Engineer: The target is the sporulation inhibitor of replication protein SirA, from Pullulanibacillus.

Target sequence: MRLYEIYLVHEHVANDYFGKDEKLFQLFVEMKTTQDMDLKEIINKQIKYVTQTIPALTVFHCVERKARFTQNKYLHKAWQDLRISDGKGFVNLRCLSGHLIVEATGSLNQEAWVFEVLRTLDDYFLAVDCQNYNSGWLKPPKTVALIKTKSEV

Starting minibinder: MSEEKRKEIRKEVREVAKKILEEAKKQGKSPNEVAFQLLNEGFSVVDFVVNGNPGAVLYEKYLDEDSPEALDAVQELDKVIAEVQ

The two are predicted to dock like this:
């Protein structure tokens, strides 16, 4: 089973880390790997400082809506949990304080389907892969804009 | 959707949000927990008719999941909850 934590980073923080995103990613990885509880608390406060409240009701609404328009998807809702299965695997979405939990089994398309919804809602969702201790943006940064401004004269 | 319609939606959603926040305080739960509970329970006709569930009122009026008004309503509700957390 694959497990992800999803955070929403402030736009101004993402802009401040432009070109040095690895330091931001390392913060989230260190939260998962550090054994020192005092250091964990410091890292947790830093994560809270750089992240903002996720629009959880909007996320769940959009995921549910997309599931209803997709064949062979079975939707089950319970409290802050949303499960979508296709008989071969599932993706489960859960809202916690400060982040979302995404659990998936089967093909990688299970969680990719949810990530596509998240990418349409905001540019600054950050995913933490809890099994491989890796993190990154769900949507590529706007580095392509530099190429386009070169052609605007 | 007109800007006058958006203003009407925001006003009504803020009234529902106040009830959600009051209920969260009574239960000792987070606003998100209560919001999900009330909206999920609001699909029950019995709860809407008998108990006047605040989530059911919002769902019936704006949260028909296929409308742009539904999306605006949930976005405003998330915004109000974020403002008080």
């Amino acid at each position: 089973m694959r497990l992800y934590e999803i955070y929403l980073v402030h736009e101004h923080v993402a802009n401040d880390y432009f070109g040095k995103d690895e330091k931001l990613f390392q913060l989230f990885v260190e939260m998962k790997t550090t054994q020192d509880m005092d250091l964990k608390e410091i890292i947790n406060k830093q994560i809270k400082y750089v992240t903002q409240t996720i629009p959880a009701l909007t996320v769940f609404h959009c995921v549910e809506r997309k599931a209803r328009f997709t064949q062979n998807k079975y939707l089950h809702k319970a409290w802050q949990d949303l499960r979508i299965s296709d008989g071969k695997g599932f993706v489960n979405l859960r809202c916690l304080s400060g982040h979302l939990i995404v659990e998936a089994t089967g093909s990688l398309n299970q969680e990719a389907w949810v990530f596509e919804v998240l990418r349409t809602l905001d540019d600054y969702f950050l995913a933490v892969d809890c099994q491989n201790y890796n993190s990154g943006w769900l949507k590529p940064p706007k580095t392509v804009a530099l190429i386009k401004t070169k052609s605007e004269v | 959707m007109s800007e006058e319609k958006r203003k009407e939606i925001r006003k009504e959603v803020r009234e529902v949000a106040k009830k959600i926040l009051e209920e969260a305080k009574k239960q000792g739960k987070s606003p998100n927990e209560v919001a999900f509970q009330l909206l999920n329970e609001g699909f029950s006709v019995v709860d809407f008719v008998v108990n006047g569930n605040p989530g059911a009122v919002l769902y019936e009026k704006y949260l028909d999941e296929d409308s742009p008004e539904a999306l605006d309503a949930v976005q405003e509700l998330d915004k109000v909850i974020a403002e008080v957390q």

Analyst: All structures and binding outcomes here are computed predictions, with no measurements behind them.

Engineer: Does N32->L/F43->Y/A56->E/E65->P in the binder cost us any binding?

Analyst: No, it gains predicted binding and becomes the current lead. Binder N32 only grazes target Q80 and C95, whereas L32 rests against the nonpolar target residues A56 and L57. In the binder's loop, P65 meets target R65 and makes a backbone hydrogen bond to target H61, although binder D66 loses its salt bridge to target R68. Binder positions 43 and 56 stay off the interface, so the leucine and proline are the likelier contributors.

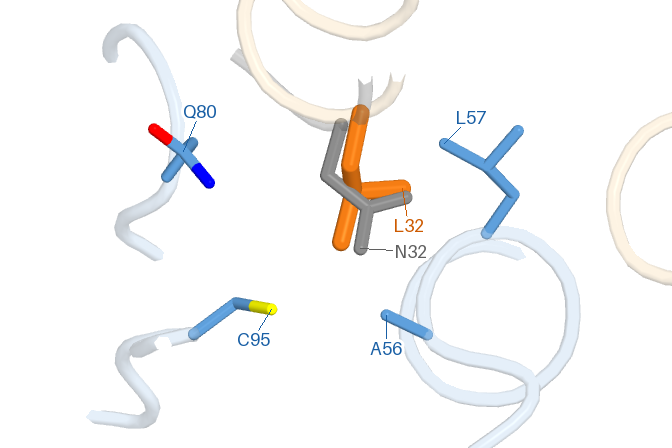
N32->L near target A56, L57, Q80 and C95, with the old side chain gray, the new one orange and target residues blue. The close-ups each come from a single predicted structure, whose polar contacts are dashed; the text follows the consensus of the predictions, so the two can differ.

Engineer: Is E33->L/V74->I/D78->E neutral as far as binding goes?

Analyst: No, it's predicted to be very detrimental, leaving no reliable bound arrangement. In the current lead, binder D78 hydrogen-bonds to the backbone of target A56, L57 and T58, and to the T58 side chain. Aspartate suits the exposed backbone amides at the start of a helix. Glutamate may reach too far, though the other mutations could share the blame.

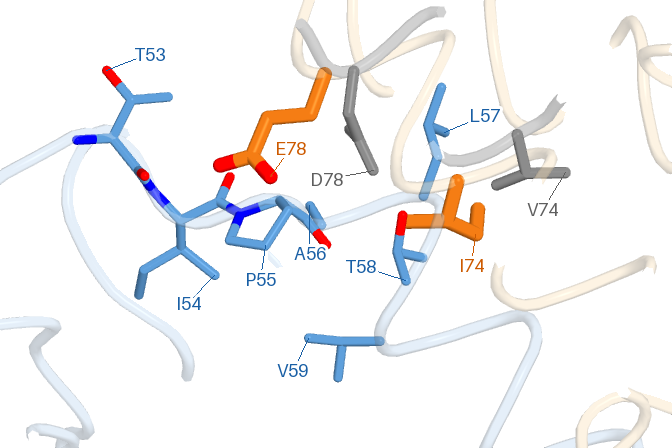
D78->E and V74->I overlaid on the earlier pose, near target P55, A56, L57 and T58.

Engineer: Is the L32->D/E33->Q/P65->W/I81->V variant going to bind worse?

Analyst: Yes, worse in the prediction. Binder W65 keeps the backbone hydrogen bond to target H61, but D32 gives up the leucine's contacts with target A56 and L57, and binder V81 no longer reaches that L57. Thinner hydrophobic coverage is a plausible cause.

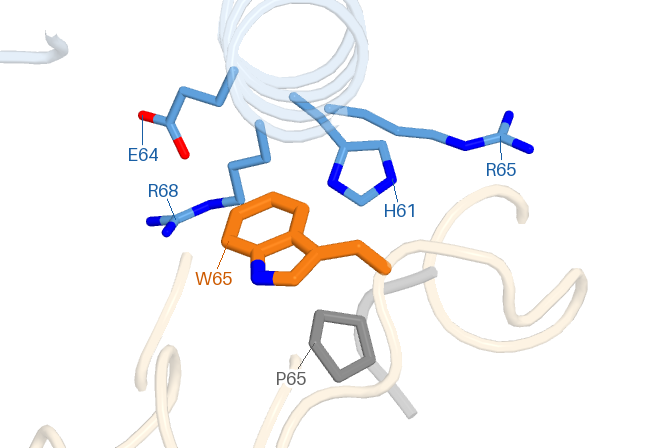
P65->W beside target H61, E64, R65 and R68.

Engineer: What does E33->P/L39->Y/D78->Q/I81->F do to affinity?

Analyst: It lowers predicted affinity sharply, and the binder can't be placed with confidence. Glutamine lengthens binder D78 and removes its charge. The aromatics may also crowd target L57, and proline can disturb a helix, so there are several suspects.

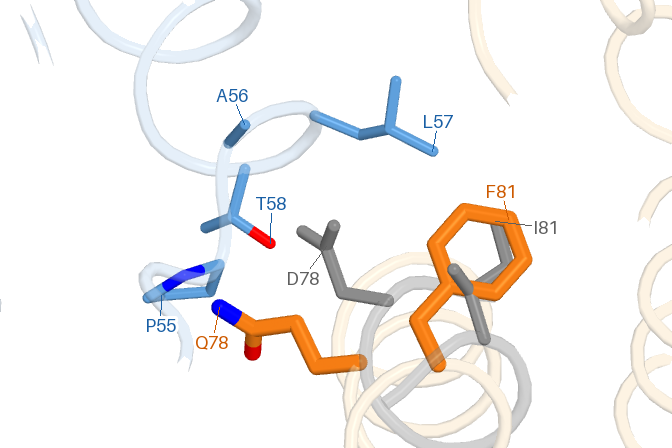
D78->Q and I81->F overlaid on the earlier pose, with target P55, A56, L57 and T58.

Engineer: Do we give up any binding with E33->M/F36->N/N40->E/P65->H?

Analyst: Yes, predicted binding falls. Binder F36 nestles among target A56, L57, F60, Q80 and C95, while the small, polar asparagine only skims target L57 and W79. Binder E40 loses the hydrogen bond from N40 to the target W79 backbone, and the salt bridge between binder D66 and target R65 disappears. A new contact from binder M33 to target W79 apparently can't compensate.

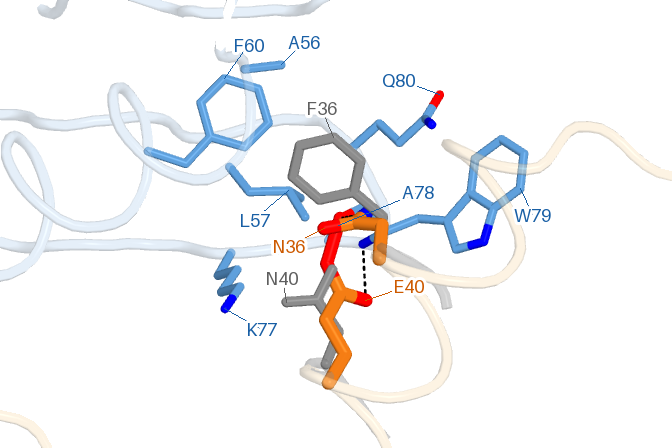
F36->N and N40->E with target A56, L57, F60, W79 and Q80.

Engineer: Is L39->I/Q75->M/A82->R a neutral change?

Analyst: No, it's modelled as detrimental. Binder I39 still brushes target L57, binder M75 still meets target T58, and binder R82 keeps target T53 while adding P55. These contacts don't explain the decline.

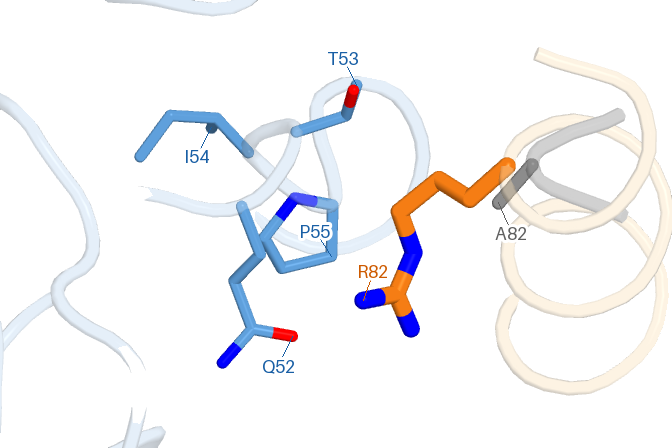
A82->R beside target Q52, T53, I54 and P55.

Engineer: Will L39->V/V74->L/D78->S bind the target worse?

Analyst: Yes, it's expected to bind far worse, and no credible complex emerges. Serine is probably too short to reproduce the hydrogen bonds of binder D78, and it lacks the charge. Leucine might also fit poorly where binder V74 lies against target L57, T58 and H61.

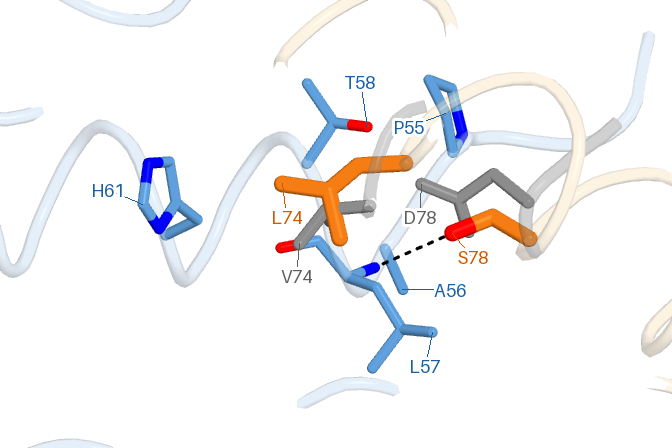
D78->S and V74->L with target P55, A56, L57, T58 and H61.

Engineer: What happens to affinity with V16->I/E33->N/V45->G?

Analyst: Predicted affinity rises, and this becomes the current lead. Binder E33 only grazes target W79 and Q80, while the shorter, neutral N33 hydrogen-bonds to Q80. Elsewhere, binder L71 settles against target H61 and binder I81 against target L57, as binder L32 eases away from target A56 and L57. The backbone bond of binder P65 moves from target H61 to R65. Binder I16 and G45 make no lasting contact, but could act through the fold, so N33 can't take sole credit.

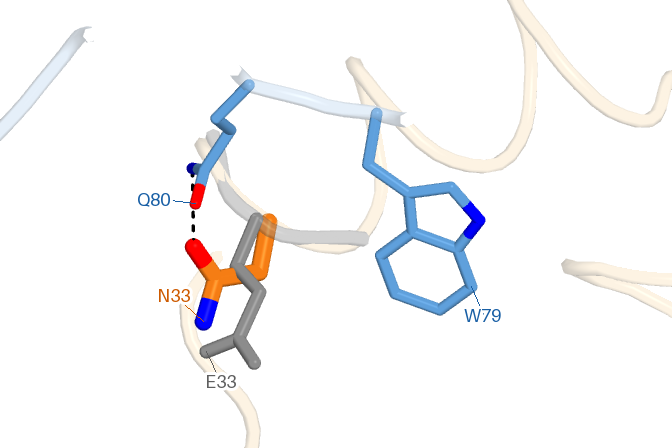
E33->N beside target W79 and Q80.

Engineer: Does L32->A/Q37->F/E41->R/A70->V cost us anything?

Analyst: Yes, a great deal of predicted binding. Binder E41 lies against target W79 and hydrogen-bonds to it, while R41 does neither. Binder F37 still meets that tryptophan, but A32 has less reach than leucine, and binder L71 leaves target H61. The charge reversal may matter, though this trial doesn't isolate it.

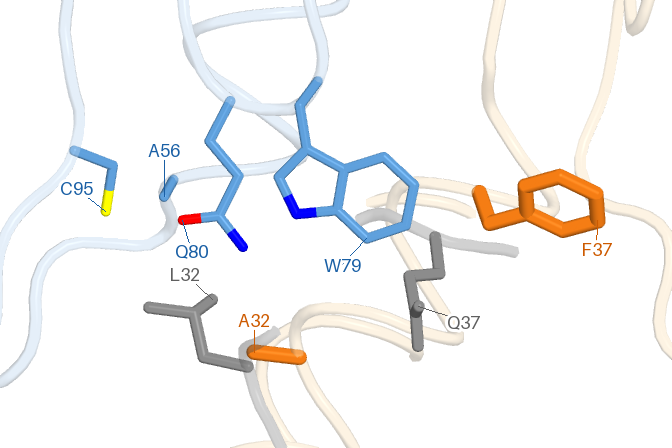
L32->A and Q37->F with target A56, W79, Q80 and C95.

Engineer: Is F36->D/L39->V/P65->V/D78->N neutral for binding?

Analyst: No, the computed effect is severely detrimental, with no dependable docking. Replacing binder F36 with aspartate would put a charge into a largely hydrophobic patch. Asparagine keeps roughly the shape of binder D78 but swaps an acceptor oxygen for a donor group, which probably suits the target's backbone amides less well.

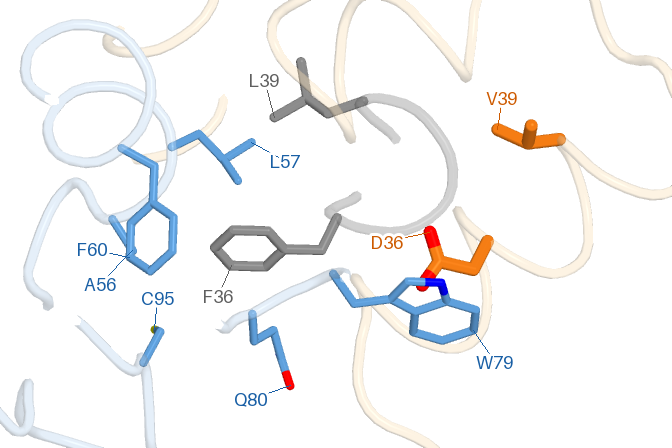
F36->D and L39->V overlaid on the earlier pose, near target A56, L57, F60 and C95.

Engineer: Is the F36->M/N40->S/P65->N/D78->N variant going to bind worse?

Analyst: Yes, far worse by prediction, and its placement is uncertain. Methionine keeps binder position 36 hydrophobic but lacks the ring. Serine replaces binder N40, which hydrogen-bonds to target K77 and the W79 backbone in the current lead. With binder D78 changed too, both contacting helices may lose their footing.

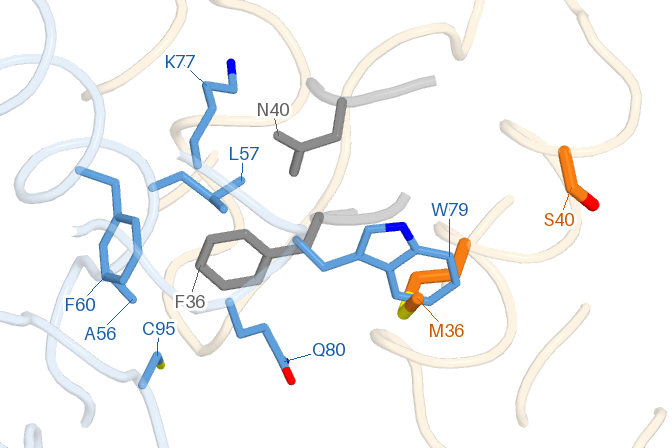
F36->M and N40->S overlaid on the earlier pose, near target L57, F60, K77 and W79.

Engineer: What does L39->V/P65->M/L77->F/I81->V do to affinity?

Analyst: It greatly lowers modelled affinity. Both smaller valines let go of target L57, and binder F36, though unchanged, loses target A56, L57 and C95. Binder F77 retains target L57, and binder M65 lies along target E64, R65 and R68. Trimming the side chains around that target leucine may unseat their neighbours as well.

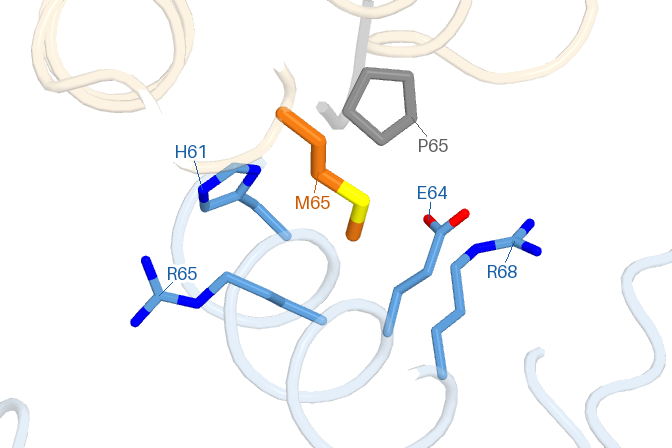
P65->M beside target H61, E64, R65 and R68.

Engineer: Is there a binding cost to F36->E/Q37->K/N40->K/P65->E?

Analyst: Yes, a large predicted one. Binder positions 36, 37 and 40 all disengage, giving up the surface around target F60 and W79, and binder E65 loses the backbone bond to target R65. Charged groups are costly to bury, which likely makes them poor partners for that aromatic surface.

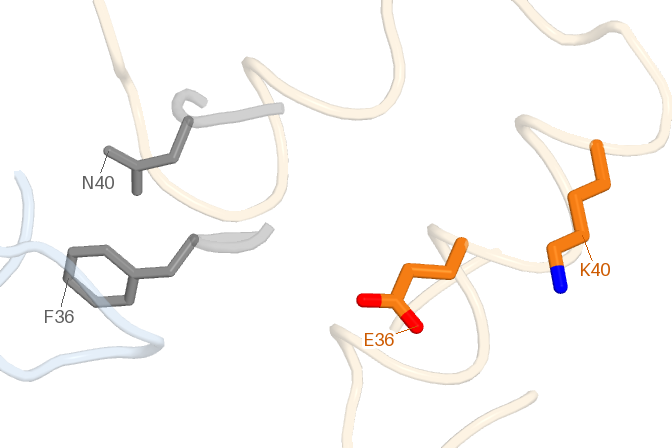
F36->E and N40->K, with the old binder overlaid on the new pose and no target residues drawn.

Engineer: Does L32->N/Y43->F/G55->S/P65->E leave binding unchanged?

Analyst: No, it's predicted to be detrimental. Binder N32 gains a hydrogen bond to target Q80, but binder E65 loses the backbone bond to target R65. Binder positions 43 and 55 stay clear of the target. Proline's rigidity may help hold the loop in place, although that is only an inference.

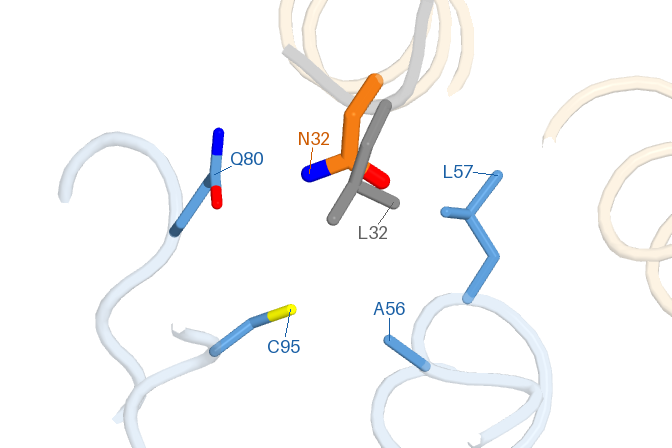
L32->N near target A56, L57, Q80 and C95.

Engineer: Will N40->V/E41->Q/S67->N/L77->F bind worse?

Analyst: No, it's predicted to bind better, and it becomes the current lead. Binder V40 trades the asparagine's hydrogen bonds for nonpolar contact with target F60 and W79. Binder Q41 stays against target W79 without its hydrogen bond, binder F77 stays on target L57, and binder N67 remains off the interface. Binder L39 now also reaches target F60, binder L32 meets target L96, and binder P65 meets target E64. Better hydrophobic packing plausibly outweighs the lost polar bonds.

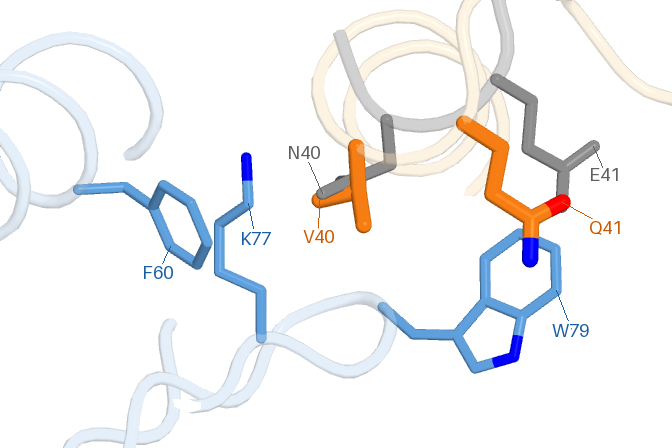
N40->V and E41->Q with target F60, K77 and W79.

Engineer: How does V40->R/Q75->D/D78->F affect affinity?

Analyst: Expected affinity drops steeply, with no trustworthy bound structure. A phenylalanine side chain cannot make the hydrogen bonds of binder D78. Arginine also brings bulk and charge toward target F60, and aspartate shortens the side chain resting on target T58, so any of them could contribute.

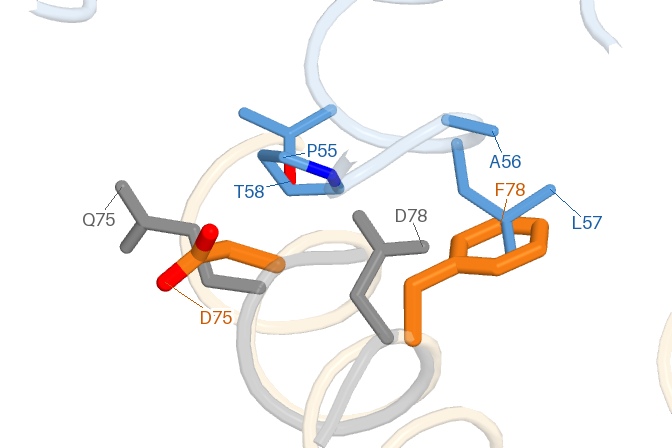
D78->F and Q75->D overlaid on the earlier pose, with target P55, A56, L57 and T58.

Engineer: Does I20->A/F36->P/Q37->L/V74->I cost us binding?

Analyst: Yes, the predicted loss is large, and the binder finds no convincing position. Proline removes the ring of binder F36 and probably distorts the helix facing target F60 and W79. Binder I20 makes no steady target contact, but shrinking it could weaken the fold. The effects of the other mutations can't be separated out.

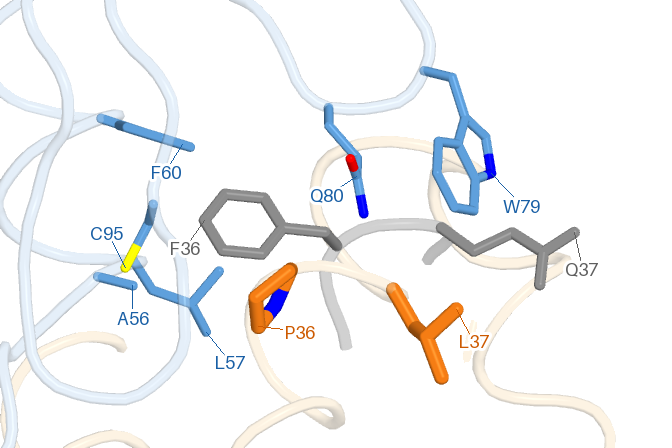
F36->P and Q37->L with target A56, L57, F60, W79, Q80 and C95.

Engineer: Which design comes out best overall?

Analyst: The one combining N32->L/F43->Y/A56->E/E65->P, V16->I/E33->N/V45->G and N40->V/E41->Q/S67->N/L77->F. It is predicted to bind far better than the starting design, with a confidently modelled interface.

Its sequence: MSEEKRKEIRKEVREIAKKILEEAKKQGKSPLNVAFQLLVQGYSGVDFVVNGNPGEVLYEKYLDPDNPEALDAVQEFDKVIAEVQ

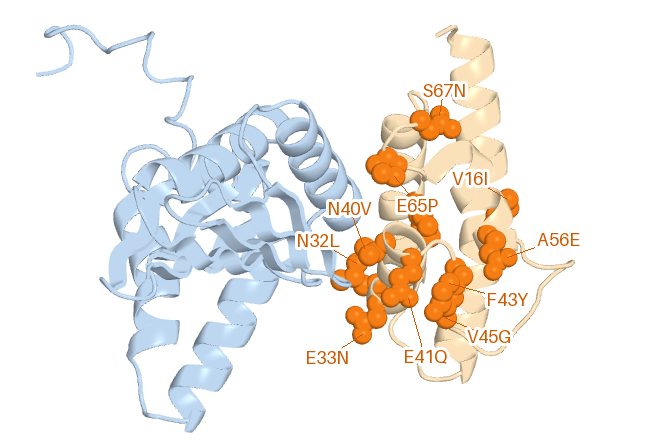
The final complex, with the target pale blue, the binder pale orange and side chains that differ from the start as orange spheres.

Engineer: So what does this target want from a binder?

Analyst: The predictions favor an aspartate at binder position 78, on the fourth helix, to meet the backbone of target A56, L57 and T58. They also favor phenylalanine at binder position 36, on the second helix, among target L57, F60, W79 and C95. Every trial replacing either fares worse, though always alongside other mutations.

Around these, they favor a hydrophobic enclosure for target L57, built from binder A35, L39, V74, F77 and I81. A compact nonpolar residue such as binder V40 appears to suit target F60 and W79, with binder Q37 and Q41 lying along the tryptophan. At the edges, the favored design has binder L32 against target L96 and S97, while binder P65 and D66 hold target R65 through a backbone hydrogen bond and a salt bridge.

The predictions argue against even conservative replacements of binder D78, charges at binder positions 36 and 40, smaller side chains at 39 and 81, and proline in the second helix.